Shaping a minibinder for a Methanobrevibacter DUF362 protein

How can a small helical protein cover a patch of leucine, valine and methionine while also accommodating the charged and polar side chains around it? Burying nonpolar surface is generally favorable, but polar groups that lose their water need new partners. This is the problem posed by a mostly helical site on the target, a DUF362 domain-containing protein from Methanobrevibacter sp. All structures and outcomes here are computed predictions, not measurements.

Target sequence: MPRHLVSGLKYLTVMELKKLDFSTQEIGEILEMDRTTVSHFIHGRNLSSNSIDVARVILDLTPQDSFKMIYSLCQNEKLTFTILKYCSNNPKIRIKDSCIGCGVCVEICAMDALKLVDLNSSVDLDSCCGCLLCTDFCPTNSIEILEADGGK

Starting binder, 74 residues: NNLSSDEKVRLMKELSREFAKDIDVSDEKDLQYYIDFAETLISVAEKAGNKKTAEELREFMKEVMAELKKKYNQ

Computed backbone of the complex, before any changes:
């Protein structure tokens, strides 16, 4: 894991969690970081502005491209999901009645947010990070993208 | 920040160089993560309609992969 490249993404995530009033201990548990490192990020010490600028560029991509880039850098599913959940305003999805239950979306979902139930896909929104990778591969276009809060 | 397209490309090239420094060339998973990253970066440039930028990134990635290959053979 390229730690210097990931630090910008972690910094932005720490700051979003701080805005939501999570404690340094809670933030450390969520991100699997020690409290000292969380405190250093909050106080802005020793963090390169290039790392933060790169993180912002990655997060400004489409949801699919942001996911691919972050996952390649973090090499960790849980960390990737957490970063996207708190730093991106990604849309949610819904499975339409046109779904034929082929299972392609279930196979490609890295978050295991999709499951087959009675020949239909079903989404667990708590697991979904909104990366939208599944929409590219649905053969019947049965995955509906819902507007995210904030209109993005 | 609201960076220009040229500034975004510069930062993404720097990101790729820093990633390449952290690669353990004896670890196939580490190398595969870098390959996946590089392919995504090139795809992003192509989707933006920036064919010149995509070509520059492809040539740059060839150079990085050549350097990693030299380390692998040592």
């Amino acid at each position: 894991m390229p730690r210097h490249l990931v630090s910008g993404l972690k910094y932005l995530t720490v700051m979003e969690l701080k805005k939501l009033d999570f404690s340094t201990q809670e933030i450390g548990e969520i991100l699997e970081m020690d409290r000292t490192t969380v405190s250093h990020f909050i106080h802005g010490r020793n963090l390169s502005s290039n790392s933060i600028d790169v993180a912002r560029v990655i997060l400004d991509l489409t949801p699919q491209d942001s996911f691919k880039m972050i996952y390649s850098l973090c090499q960790n599913e849980k960390l990737t999901f957490t970063i996207l959940k708190y730093c991106s305003n990604n849309p949610k999805i819904r499975i339409k009645d046109s779904c034929i239950g082929c299972g392609v979306c279930v196979e490609i979902c890295a978050m295991d947010a999709l499951k087959l139930v009675d020949l239909n896909s079903s989404v667990d929104l708590d697991s979904c990070c909104g990366c939208l990778l599944c929409t590219d591969f649905c053969p019947t276009n049965s995955i509906e993208i819902l507007e995210a809060d904030g209109g993005k | 920040n609201n960076l220009s397209s040229d500034e975004k490309v510069r930062l993404m090239k720097e990101l790729s160089r820093e990633f390449a420094k952290d690669i353990d060339v004896s670890d196939e998973k580490d190398l595969q993560y870098y390959i996946d990253f590089a392919e995504t970066l090139i795809s992003v440039a192509e989707k933006a309609g920036n064919k010149k930028t995509a070509e520059e990134l492809r040539e740059f990635m060839k150079e990085v992969m050549a350097e990693l290959k030299k380390k692998y053979n040592q």

Mutations are always in the binder, and each mutant is compared with the parent, the best design up to that point.

Binder Leu11, in the first helix, rests against target Val54. What does p.Leu11Tyr do? Predicted stability is about the same, and leucine stays. The tyrosine keeps the Val54 contact and also packs against and hydrogen-bonds to target Asp53. That bond may only repay the cost of taking both groups out of water.

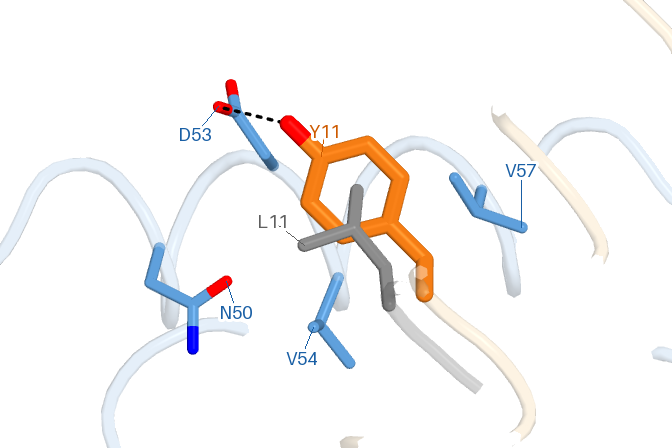
Close-up of p.Leu11Tyr, with the old side chain gray, the new one orange, and target Asn50, Asp53, Val54 and Val57 blue. In every panel, a dashed line is a polar contact in that particular model; the text follows the consensus of the predictions, so the two can differ.

Binder Phe19, also in the first helix, lies against target Pro2, Ser72 and Leu73. What comes of adding a hydroxyl with p.Phe19Tyr? The mutation is predicted to stabilize the complex and is carried forward. The ring keeps its packing and gains hydrogen bonds to target Gln75 and the Ser72 backbone, probably because it already holds the hydroxyl within reach of them.

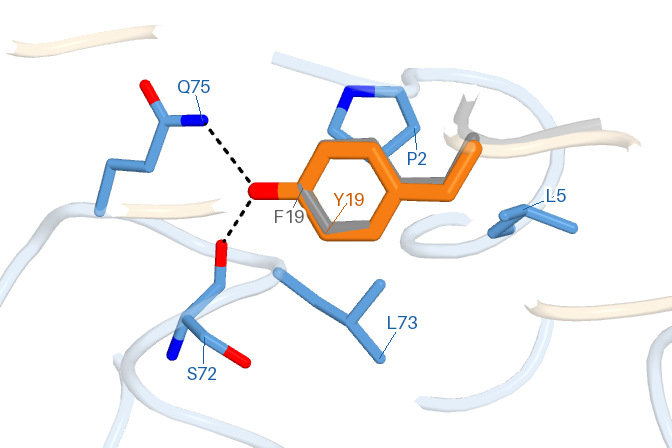
The p.Phe19Tyr site beside target Pro2, Ser72, Leu73 and Gln75.

What happens with p.Tyr19Leu + p.Phe37Arg, which replaces that hydrogen-bonding tyrosine and a second-helix ring that sits on target Met69 and Leu73? The predicted loss is large, and no reliable bound arrangement emerges. Leucine cannot make the hydroxyl's bonds, and arginine brings charge to a nonpolar patch, so either could be responsible.

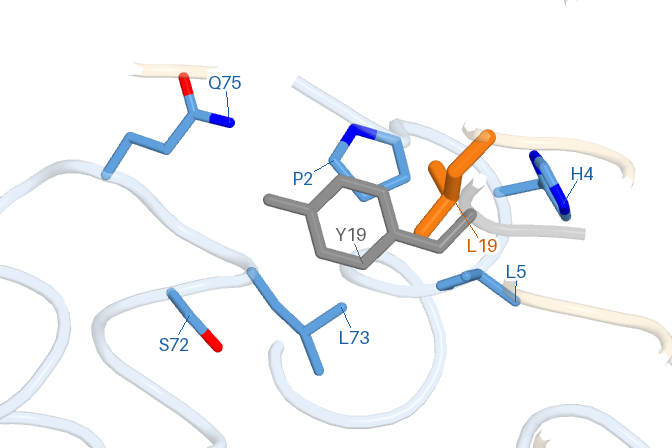
Overlay of p.Tyr19Leu on the parent's pose, near target Pro2, Ser72, Leu73 and Gln75.

Binder Thr40 touches target Lys68 and Met69, a turn from where Phe37 meets Met69 and Leu73. How does p.Phe37Arg + p.Thr40Leu fare? It is predicted to destabilize the complex greatly, leaving the binder's placement uncertain. Suspicion falls on the arginine shared with the previous mutant, although neither pair isolates it.

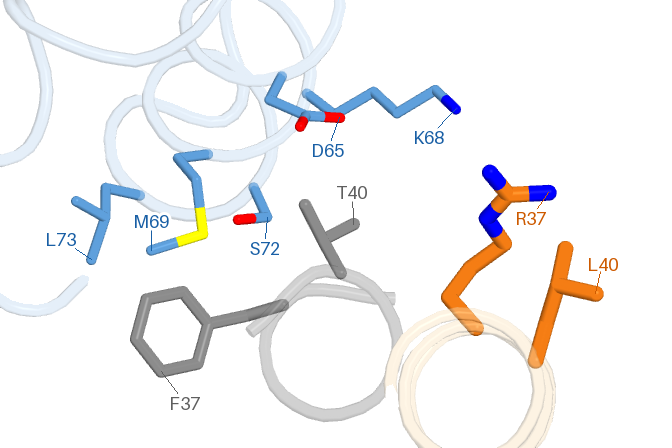
Overlay of p.Phe37Arg + p.Thr40Leu on the parent's pose, near target Lys68, Met69 and Leu73.

What if p.Phe37Leu alone swaps the ring on target Met69 and Leu73 for another nonpolar side chain? The result is a large predicted loss, with no dependable pose. Hydrophobicity is apparently not enough here, and the ring's reach and flat shape probably matter.

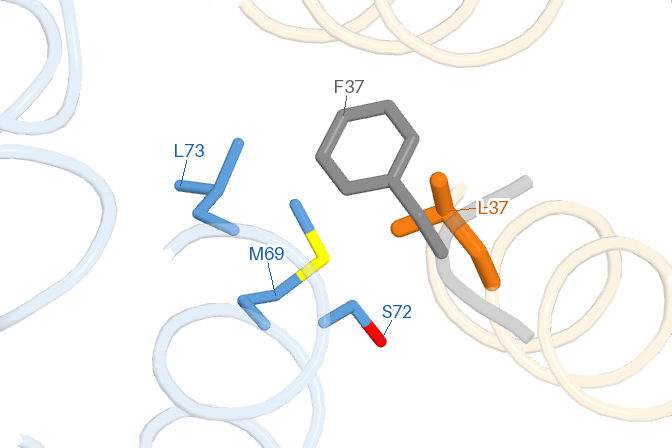
The p.Phe37Leu site with target Met69, Ser72 and Leu73.

In the binder's first helix, Glu14 hydrogen-bonds to target Asn50, and Leu15 contacts target Leu5 and Val54. What follows from p.Glu14Val + p.Leu15Lys? Predicted stability falls sharply, and the new contacts cannot be assigned. Lysine may bury a charge among nonpolar groups, while valine gives up a hydrogen bond and suits helices less well.

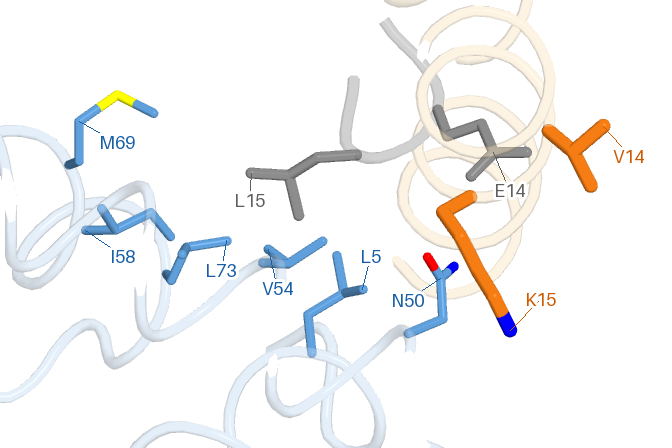
Overlay of p.Glu14Val + p.Leu15Lys on the parent's pose, near target Leu5, Asn50 and Val54.

And p.Leu15Ala + p.Ala38Met, which shrinks the leucine on target Leu5 and Val54 and enlarges a second-helix residue with no lasting target contact? This brings a large predicted gain, and both mutations enter the parent. Binder Ala15 still touches the same partners, and binder Leu11 now reaches target Asp53, while Met38 makes no consistent contact with the target. Alanine may let the helix settle closer, or methionine may improve the binder's internal packing, but their contributions cannot be separated.

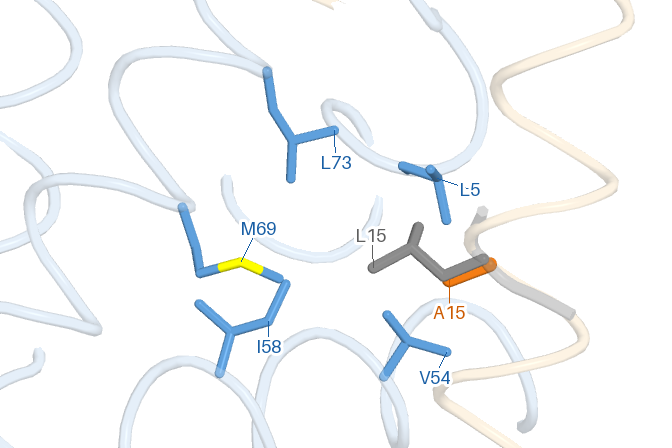
The p.Leu15Ala site among target Leu5, Val54, Ile58, Met69 and Leu73.

Binder Lys52, in the third helix, has no regular partner on the target. What is the effect of p.Lys52Ala? The prediction is essentially unchanged, and lysine is retained. Alanine finds no partner either, as fits a position outside the interface.

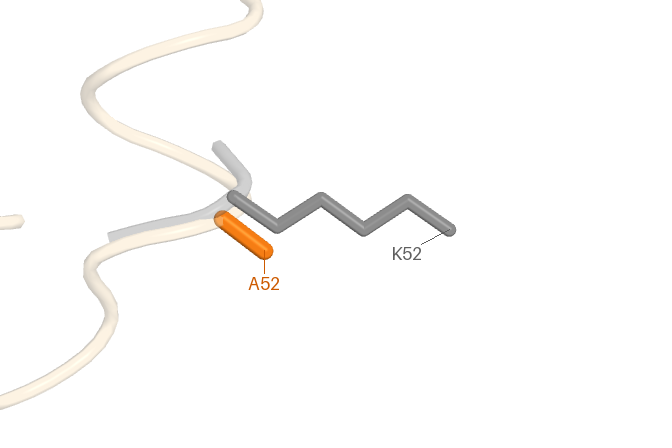
The p.Lys52Ala site, with no target residue near enough to draw.

Binder Tyr19 packs against target Pro2 and Leu73 and bonds to Ser72 and Gln75, while binder Val44, in the second helix, meets target Leu61 and Asp65. Where does p.Tyr19Val + p.Val44Lys lead? It is predicted to destabilize the complex severely, and no trustworthy pose results. Losing the ring and hydroxyl is a plausible cause, though a charge beside Leu61 could contribute.

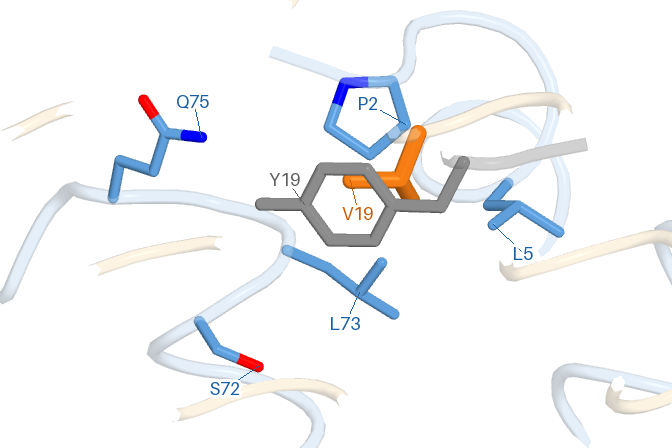
Overlay of p.Tyr19Val on the parent's pose, near target Pro2, Ser72, Leu73 and Gln75.

How does the complex respond to p.Phe37Leu + p.Thr40Leu, at positions that together cover target Lys68, Met69 and Leu73? The predicted loss is large, with no well-defined binding mode. Since p.Phe37Leu alone is similarly costly in an earlier parent, the second leucine apparently fails to make up for the missing ring.

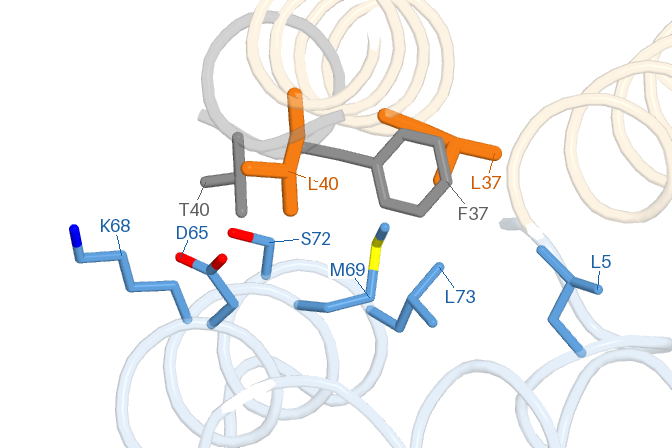
The p.Phe37Leu + p.Thr40Leu sites beside target Lys68, Met69 and Leu73.

Binder Asp22, in a loop, touches target Pro2, and binder Val44 touches target Leu61 and Asp65. What does p.Asp22Ser + p.Val44Met change? Predicted stability stays about level, so neither is kept. Both new residues retain the old partners, and binder Tyr19 adds packing against target Ser72. These positions seem tolerant, unless opposing effects cancel.

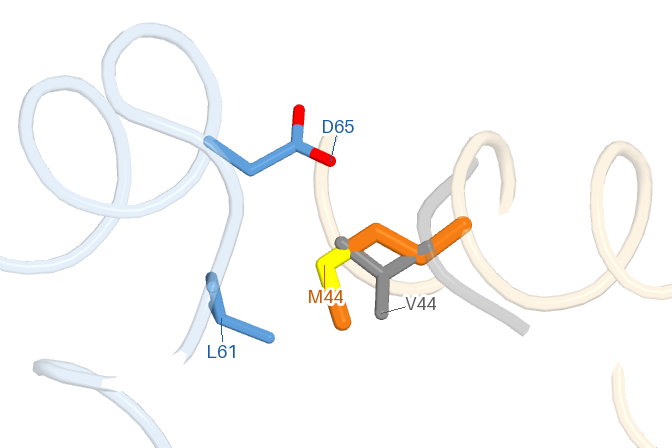
The p.Val44Met site with target Leu61 and Asp65.

Binder Leu3, in a loop, leans on target Asp53, and binder Lys47, in the second helix, forms a salt bridge with target Asp65. What about p.Leu3Gln + p.Lys47Leu? The pair is predicted to destabilize the complex and is dropped. Neither new residue holds a target contact, although binder Glu14 gains a hydrogen bond to target Asn50. The lost packing, the lost salt bridge or both probably outweigh that bond.

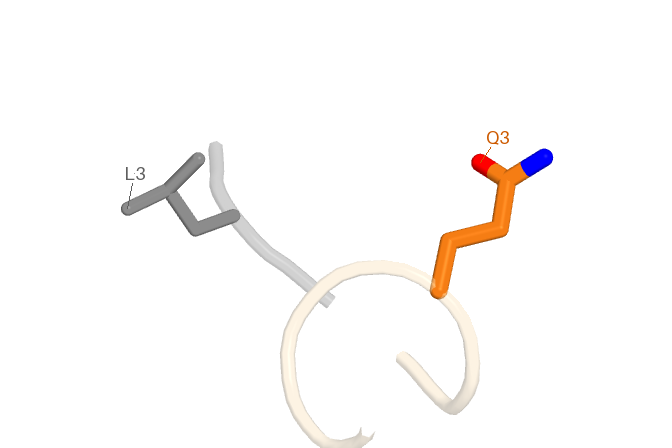
The p.Leu3Gln site, with the parent overlaid on the mutant's pose and no target residue near enough to draw.

Binder Glu18 has no persistent target contact in this parent, whereas neighboring Tyr19 engages target Pro2, Ser72, Leu73 and Gln75. How does p.Glu18Lys + p.Tyr19Glu compare? It gives a large predicted loss, and the binder cannot be placed with confidence. A carboxylate in place of the packed ring is the likelier cause, though the lysine is not tested alone.

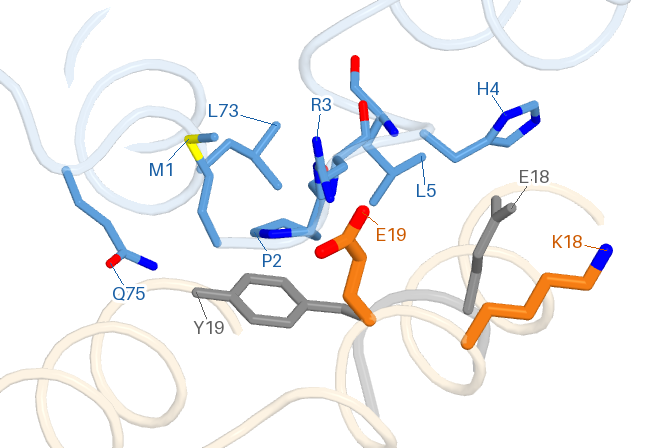
Overlay of p.Glu18Lys + p.Tyr19Glu on the parent's pose, near target Pro2, His4, Leu5 and Leu73.

What does p.Val44Ile do by adding a carbon to the side chain against target Leu61 and Asp65? It is predicted to be roughly neutral, and valine remains. Isoleucine keeps both contacts and reaches target Met69, but binder Leu41 loses its own contact with that methionine, suggesting that packing is merely redistributed.

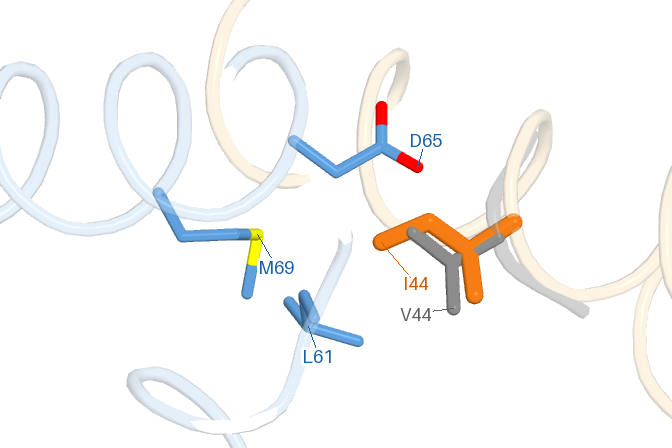
The p.Val44Ile site beside target Leu61, Asp65 and Met69.

In the binder's second helix, Asp30 only grazes target Met1 and Gln75, and Leu31 has no sustained target contact. What results from p.Asp30Ser + p.Leu31Ile? There is a predicted gain, and this mutant becomes the parent. Neither new residue steadily touches the target, although binder Glu18 now packs against target Leu5. The effect may be indirect, since contacts at the mutated positions do not explain it.

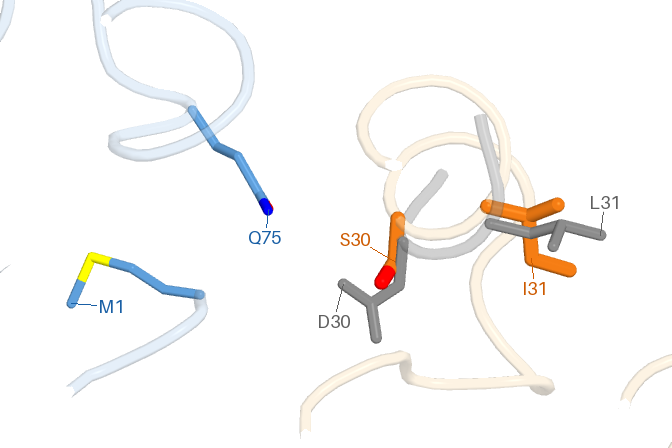
The p.Asp30Ser + p.Leu31Ile sites with target Met1 and Gln75.

In this parent, what happens when p.Phe37Arg alone replaces the ring on target Met69 and Leu73? It is predicted to destabilize the complex greatly, and no credible pose remains. This time the loss belongs to a single mutation. Because leucine also fares poorly here, the missing ring is probably central, with charge a possible extra cost.

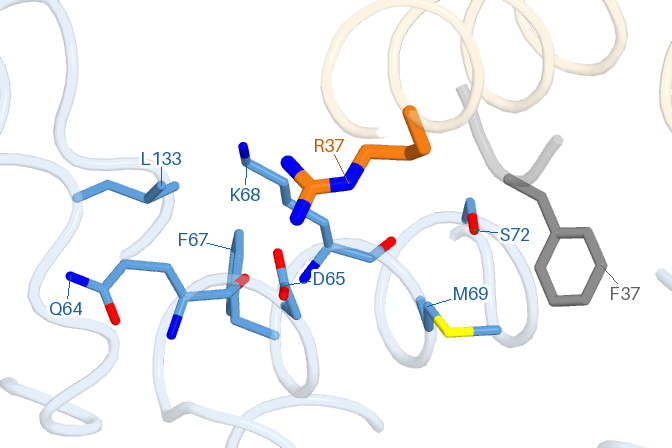
Overlay of p.Phe37Arg on the parent's pose, near target Asp65, Lys68, Met69 and Ser72.

The best design overall carries p.Leu15Ala + p.Phe19Tyr + p.Asp30Ser + p.Leu31Ile + p.Ala38Met. It shows a large predicted gain over the start, and its interface is modelled with confidence.

Final binder: NNLSSDEKVRLMKEASREYAKDIDVSDEKSIQYYIDFMETLISVAEKAGNKKTAEELREFMKEVMAELKKKYNQ

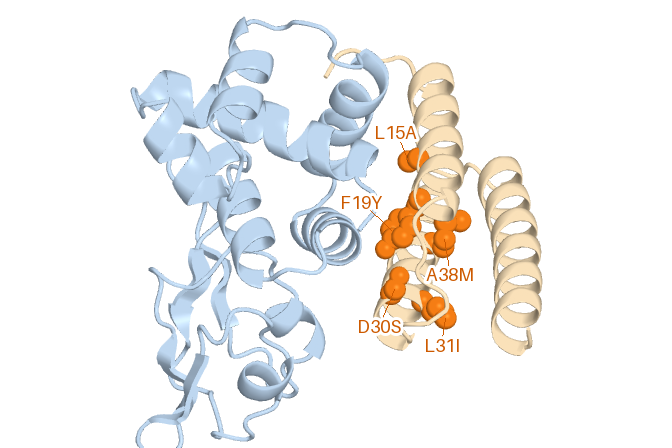
The whole final complex, with the target pale blue, the binder pale orange and side chains that differ from the start as orange spheres.

Against this target, the predictions favor an aromatic anchor on each contacting helix. Binder Phe37 covers target Met69 and Leu73, while binder Tyr19 packs against target Pro2 and Leu73 and hydrogen-bonds to Gln75 and the Ser72 backbone. They also favor a small alanine at binder position 15, facing target Leu5 and Val54, in combination with binder Met38, as well as the binder pair Ser30 and Ile31.

Around these anchors, binder Leu11, Tyr33, Thr40, Leu41 and Val44 supply further packing, with no predicted benefit from extra bulk at 11 or 44. Binder Glu14 and Lys47 provide polar partners for target Asn50 and Asp65, respectively. The predictions argue most directly against replacing Phe37, even with leucine. On the evidence of paired mutations, they also discourage removing the ring at 19, placing lysine at 15 or 44, and giving up Leu3 and Lys47 together.